User: The target is the polyisoprenoid-binding protein YceI from Inhella.

Target sequence: MTHQLLAPPAAVLRRTKPTLRRWMLGLLLGLSCQALAAEPQRYAIVGKLSRVGFSFAHQDFMQLMGSLRLQPGYFLFDAEDWSRSSIEVTLPLISLDMGDALWNQQIRGDKAWAKLFKGPEIQFRSTALHKTGAQQGVLKGELTLGGVTRPVELQLRLNRIAPNAITGQPSIGLSASARIKRSEFGIDAYLSLVGDEMEVQVQLEGAQGAELEAPGDLSARGLGRPNP

Starting binder: SDLSKKDVDDIIDGGYVRYNILKKHSDGNPVLKRRLEELKTLLKQAKAVAEAAGDGDDDDDSPAAKQRRSIAKSIFSVMLQ

In silico complex, binder last:
Amino acid sequence: MTHQLLAPPAAVLRRTKPTLRRWMLGLLLGLSCQALAAEPQRYAIVGKLSRVGFSFAHQDFMQLMGSLRLQPGYFLFDAEDWSRSSIEVTLPLISLDMGDALWNQQIRGDKAWAKLFKGPEIQFRSTALHKTGAQQGVLKGELTLGGVTRPVELQLRLNRIAPNAITGQPSIGLSASARIKRSEFGIDAYLSLVGDEMEVQVQLEGAQGAELEAPGDLSARGLGRPNP
Amino acid sequence: SDLSKKDVDDIIDGGYVRYNILKKHSDGNPVLKRRLEELKTLLKQAKAVAEAAGDGDDDDDSPAAKQRRSIAKSIFSVMLQ
């Protein structure tokens, strides 16, 4: 009498149920897709190209024009949901340029402008970005000028998101404009001659580099001057 | 409207700042040297008007206030050149 060895089919049933495994794999893939698609993009400010221009009336004859540079730093922009964007810029007052060396030196020594130079920099921190059209939005934030912080509103335009033609880096171009009353910041120099209302134009280019360190800490980059 | 007392005072003080800047940069530049001498004359005139008026003259329509405003306008004009 030969004994047949029966393999118990029940040992196969102890393996994880195929439906539960498929369910878990579908969840993991869904999470991975959401994370990649949903996050705001971080851009380094292209400081050499980016500028803030400003103008204000001279006796209503014309607009006096000046410029400021942007400090190195990062901003966040979410093209899928603009409200998740975060834009912070710092303008060093050492970069203030009226287009004339004697005039630039005059402004820095003139006590009428002393409130402007209370701190070394102008700061903007966004609080909201509302998309109003395909490439247009309202950027709200806080402007610190002359040591005074006030809410401001800029008309923002998304000009382009594309690889840079030379570097291949993912890049973004933004423009913004505002009208700001300098007296609201306590800067009241020469109000009989020079207009209170300033017209502000921002041109901002941002870039991403694959060679950058892993950005685990935006505060380190936010502290970060680029180290030579 | 016309210059405020604050703006007149600030223009005259700005004139002293410009004088010191021009003094540093005027060597070998006859255009800047001429502006330096014009500005020096106007600043002396502003000082003389203020000293003649005394401390208690706060009237924007006083002859001294009108003279200072006129001098400040001339200082500003030199600074635009």

Model: Every structure and outcome here is a prediction, and none rests on a binding measurement.

User: What do the binder mutations S4L and D10F do together?

Model: S4 hydrogen-bonds through its backbone to target S192, while D10 rests against target A112 and Y190. The design is about as good a predicted binder as the start, which remains the baseline. Both positions keep their contacts and F10 adds target K111 and A189, but binder D13 loses its salt bridge to K111, so gains and losses may cancel.

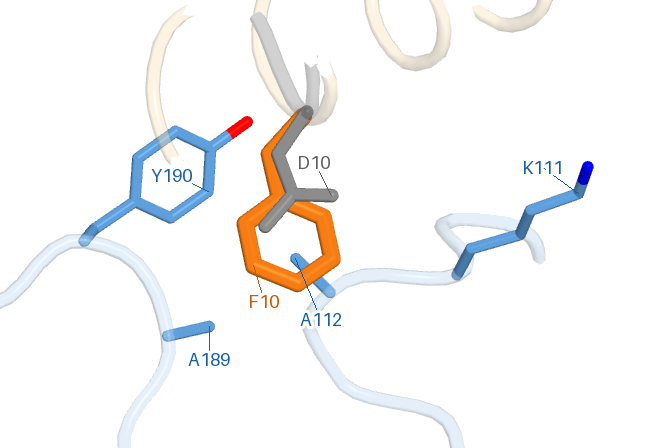
D10F beside target K111, A112, A189 and Y190, with the old side chain gray, the new one orange and target residues blue. These views use one predicted model apiece and draw its polar contacts as dashes; the text follows the consensus of the predictions, so the two can differ.

User: What about R18K with I21V?

Model: Both sit in the binder's first helix, R18 hydrogen-bonding to target Q106 and I21 lying against Q105 and Q106. This is a far poorer predicted binder and is dropped. It cannot be placed reliably on the target, so its contacts are unknown. Losing arginine's branched hydrogen-bonding tip or isoleucine's extra carbon could be responsible.

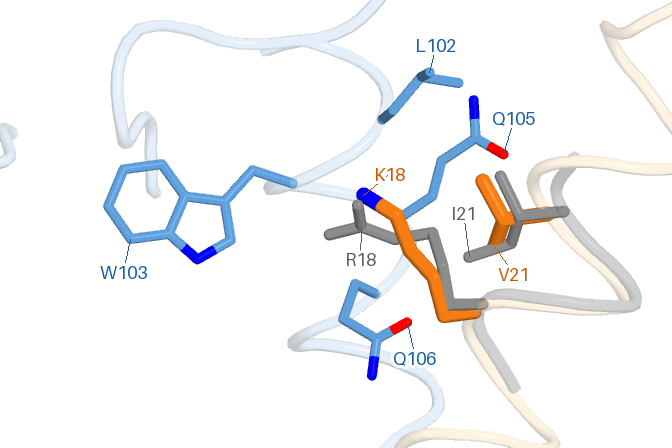
R18K and I21V with target L102, W103, Q105 and Q106.

User: And V17E?

Model: V17, in the same helix, touches target Q106 and G109. The mutation gives a poorer predicted binder, so valine stays. E17 reaches target G109 and K111, and binder R18 gains a salt bridge to target D110, but binder G14 and R18 lose their hydrogen bonds to Q106. The longer, charged side chain probably unsettles the helix's fit there.

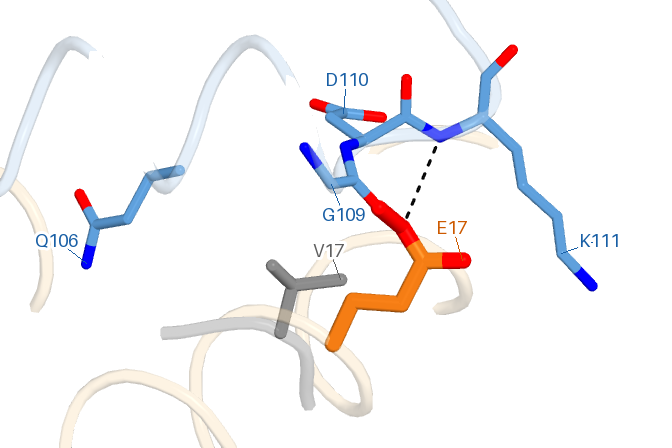
V17E with target Q106, G109, D110 and K111.

User: How does F76W fare?

Model: F76, in the binder's third helix, contacts target L193. With tryptophan the design is a better predicted binder and becomes the baseline. W76 keeps L193, adds target Y190 and V194, and hydrogen-bonds to target H58. Its larger ring system likely covers this hydrophobic patch more fully while supplying an NH donor.

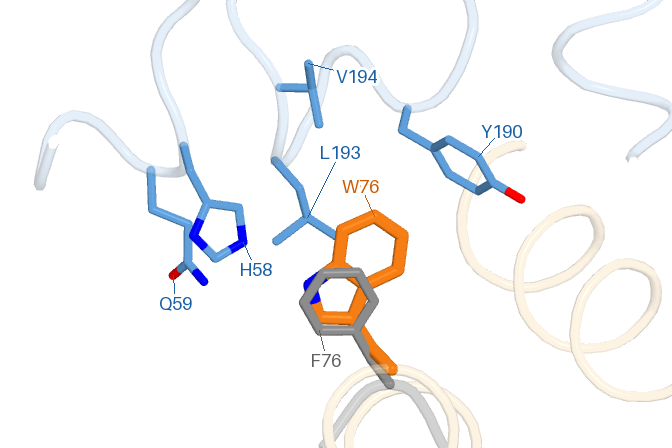
F76W among target H58, Q59, Y190, L193 and V194.

User: What happens with S4P?

Model: S4, in the binder's opening loop, has that backbone hydrogen bond to target S192. The design is neither a better nor a poorer predicted binder, and the baseline stands. Proline, which has no backbone NH, leans against S192 instead, suggesting the bond is dispensable.

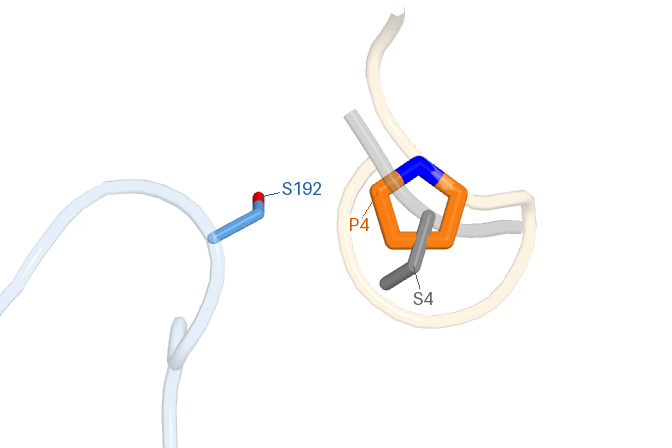
S4P next to target S192.

User: And W76Y?

Model: W76 bonds to target H58 and covers Y190, L193 and V194. Tyrosine makes a poorer predicted binder and is not kept. It retains H58 and L193 but loses Y190 and V194, so tryptophan's advantage seems to need its broad surface.

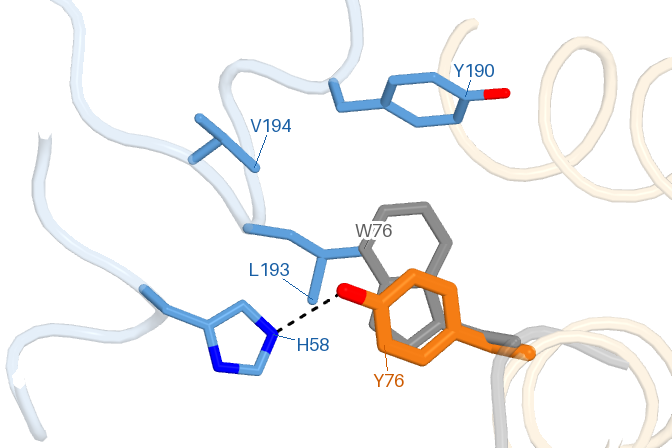
W76Y with target H58, Y190, L193 and V194.

User: Suppose Q67L accompanies W76Y?

Model: Q67, in the third helix, has no stable target contact, whereas W76 spans the hydrophobic patch. A poorer predicted binder results, leaving the baseline in place. L67 makes no lasting contact either, and Y76 again misses target Y190 and V194, which could account for the decline.

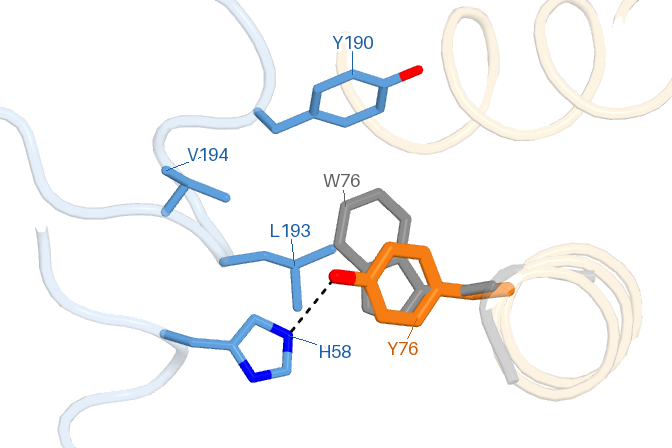
W76Y near target H58, Y190, L193 and V194.

User: What does Q67E do?

Model: Q67 lies away from the interface. As a predicted binder the design is essentially unchanged, so glutamine stays. E67 also stays clear of the target, presumably leaving its charge little to act on.

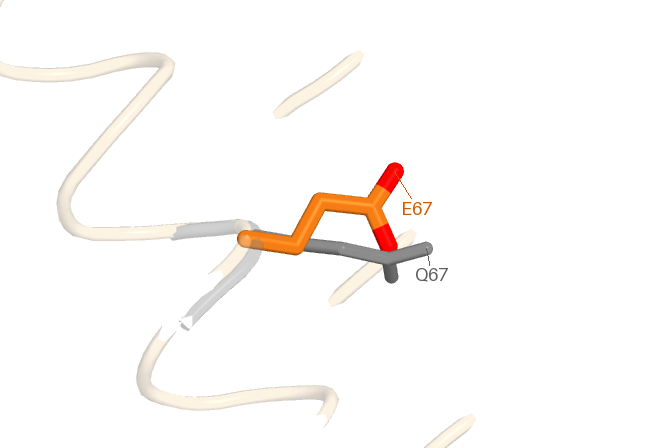
Q67E, with no target residue close enough to show.

User: How about R18F with W76Y?

Model: R18 hydrogen-bonds to target Q106 through both side chain and backbone, and W76 holds the patch around target L193. The pair yields a poorer predicted binder and is set aside. F18 touches target L102 and Q106 but keeps only the backbone bond, while Y76 loses Y190 and V194. Since W76Y is unfavorable alone, the effect of R18F is unclear.

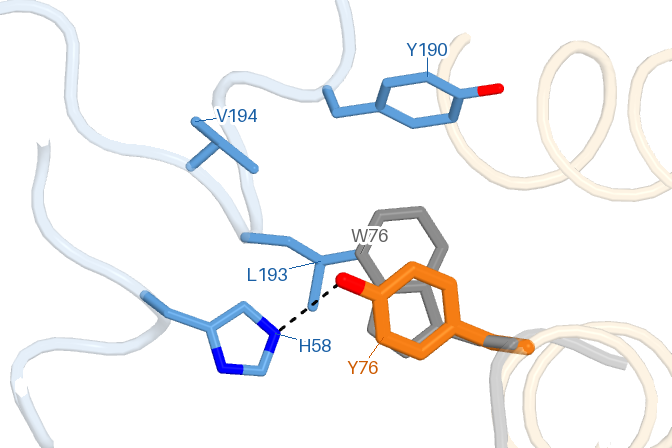
W76Y alongside target H58, Y190, L193 and V194.

User: And R35S?

Model: R35, in the binder's second helix, only grazes target L102. This is a comparable predicted binder, and the baseline holds. Serine has no persistent contact, so the arginine's light touch probably contributes little.

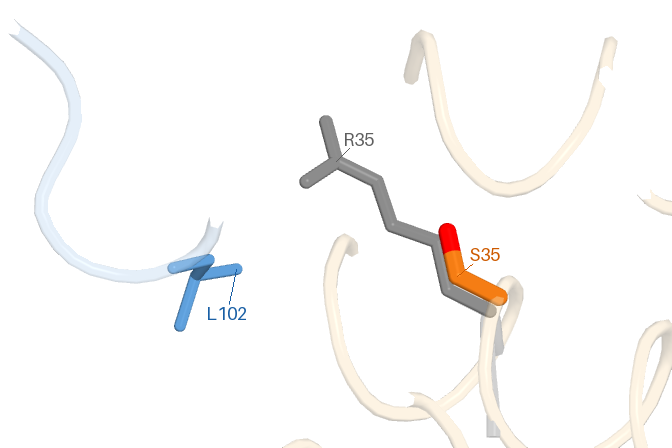
R35S near target L102.

User: What comes of D7N with M79S?

Model: D7, in the first helix, hydrogen-bonds to the backbone of target Y190, L191 and S192 and to the S192 side chain. M79, in the third, brushes target Q106. The design is a poorer predicted binder and is discarded. N7 keeps only the bonds to the L191 backbone and S192 side chain, S79 makes no stable contact, and binder S4 and K6 lose hydrogen bonds too. A carboxylate may suit this loop's backbone NH groups better than an amide, though M79S could share the blame.

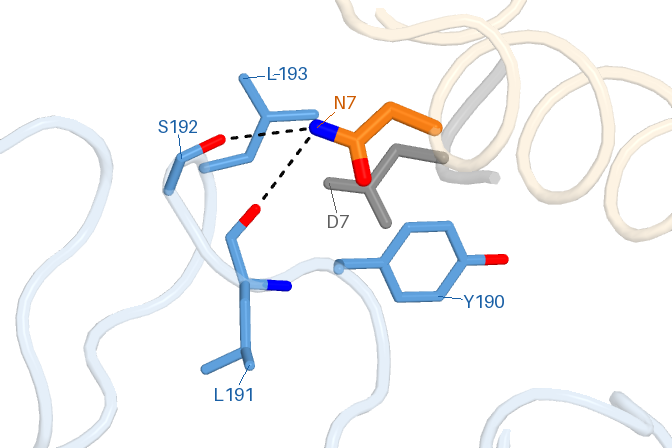
D7N against target Y190, L191, S192 and L193.

User: What about R35Y?

Model: R35 has just its faint contact with target L102. Tyrosine leaves a poorer predicted binder, so arginine remains. Y35 has no lasting target contact, but neither does the harmless serine, so the contacts do not explain this.

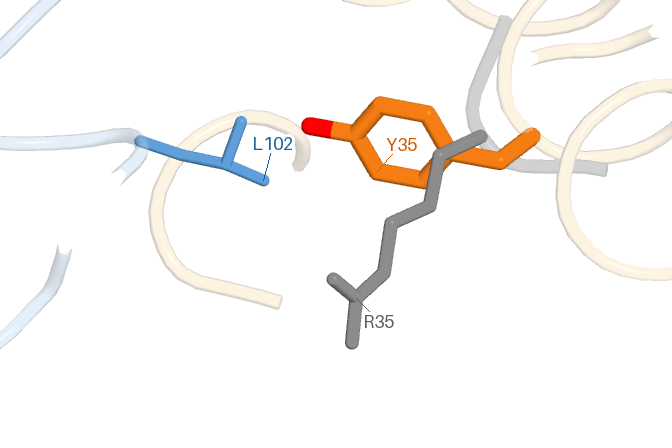
R35Y near target L102.

User: How do L3I and H25N fare together?

Model: L3, in the opening loop, touches target L193, and H25, in the first helix, hydrogen-bonds to target Q105. Together they make a better predicted binder, which becomes the baseline. I3 contacts both S192 and L193, binder S4 gains a side-chain bond to S192, and N25 only skims Q105. A closer fit at the target loop may be the reason, but neither mutation is tested alone.

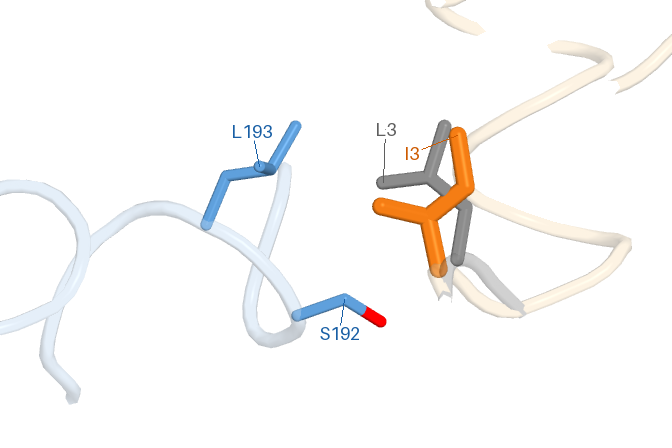
L3I with target S192 and L193.

User: And S4P, N20E and V78I together?

Model: S4 now bonds to target S192 through backbone and side chain, while N20 and V78, in the first and third helices, lack stable target contacts. This design is a better predicted binder and takes over as the baseline. P4 rests on S192, and E20 and I78 remain off the interface. Binder D7 loses its bonds to target Y190 and L191, but binder R18 bonds to the target L102 backbone, and N25 touches L102 and bonds to Q105. The first helix may sit better, though no single mutation can be credited, and S4P alone is neutral on an earlier baseline.

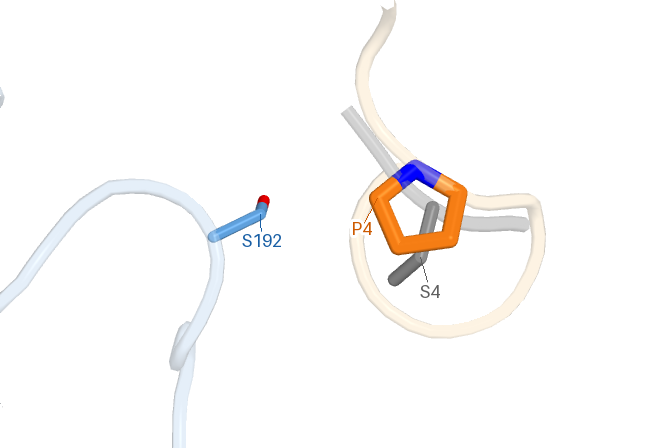
S4P beside target S192.

User: What about V17E with M79N?

Model: V17 touches target G109, and M79 lightly contacts target W103, Q106, D110 and Y190. The result is a far poorer predicted binder, and it is not kept. E17 still meets G109, but N79 has no stable contact, R18 loses target L102, and N25 loses its bond to target Q105. V17E is already unfavorable alone, and removing methionine's nonpolar bulk may add to the cost.

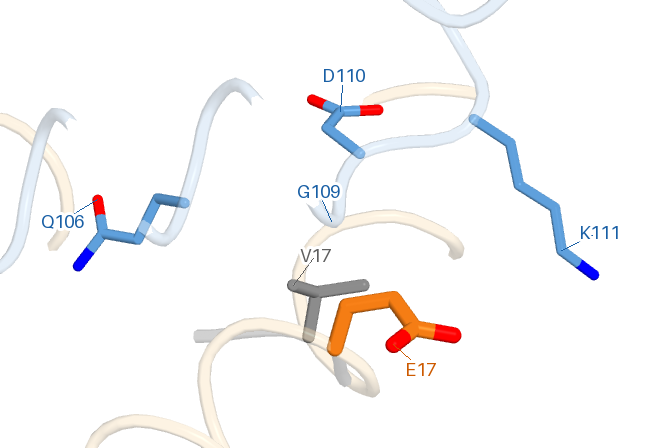
V17E with target Q106, G109, D110 and K111.

User: Which design is best overall, and what does this target want?

Model: The best carries L3I, S4P, N20E, H25N, F76W and V78I. It is a far better predicted binder than the start, with a confidently modelled interface.

Its sequence: SDIPKKDVDDIIDGGYVRYEILKKNSDGNPVLKRRLEELKTLLKQAKAVAEAAGDGDDDDDSPAAKQRRSIAKSIWSIMLQ

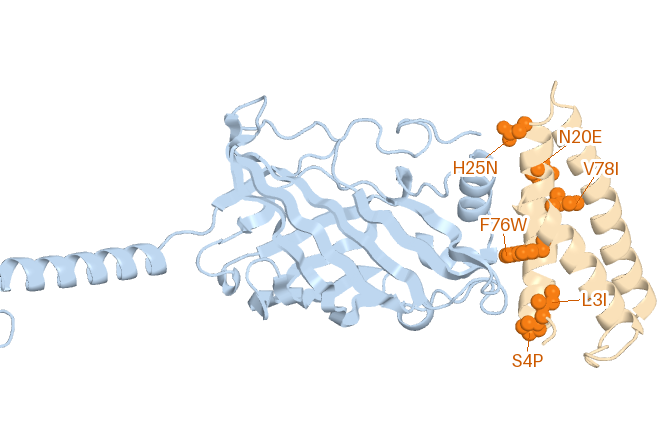
The final complex, with the target pale blue, the binder pale orange and side chains that differ from the start as orange spheres.

The predictions most clearly favor tryptophan at binder position 76, bonding to target H58 and covering Y190, L193 and V194. Around that target loop they also favor a branched hydrophobic residue at 3 and aspartate at 7, with D10 and I11 against target Y190. Along the target's L102 to G109 stretch, they favor small, nonpolar V17, hydrogen-bonding R18, hydrophobic I21 and polar N25, while binder L80 meets target W103. The preferences at 3, 7, 18, 21 and 25 come only from combined mutations.

The predictions disfavor smaller rings at 76, glutamate at 17, tyrosine at 35 and the pairing of R18K with I21V. Less certainly, they argue against short polar replacements for M79.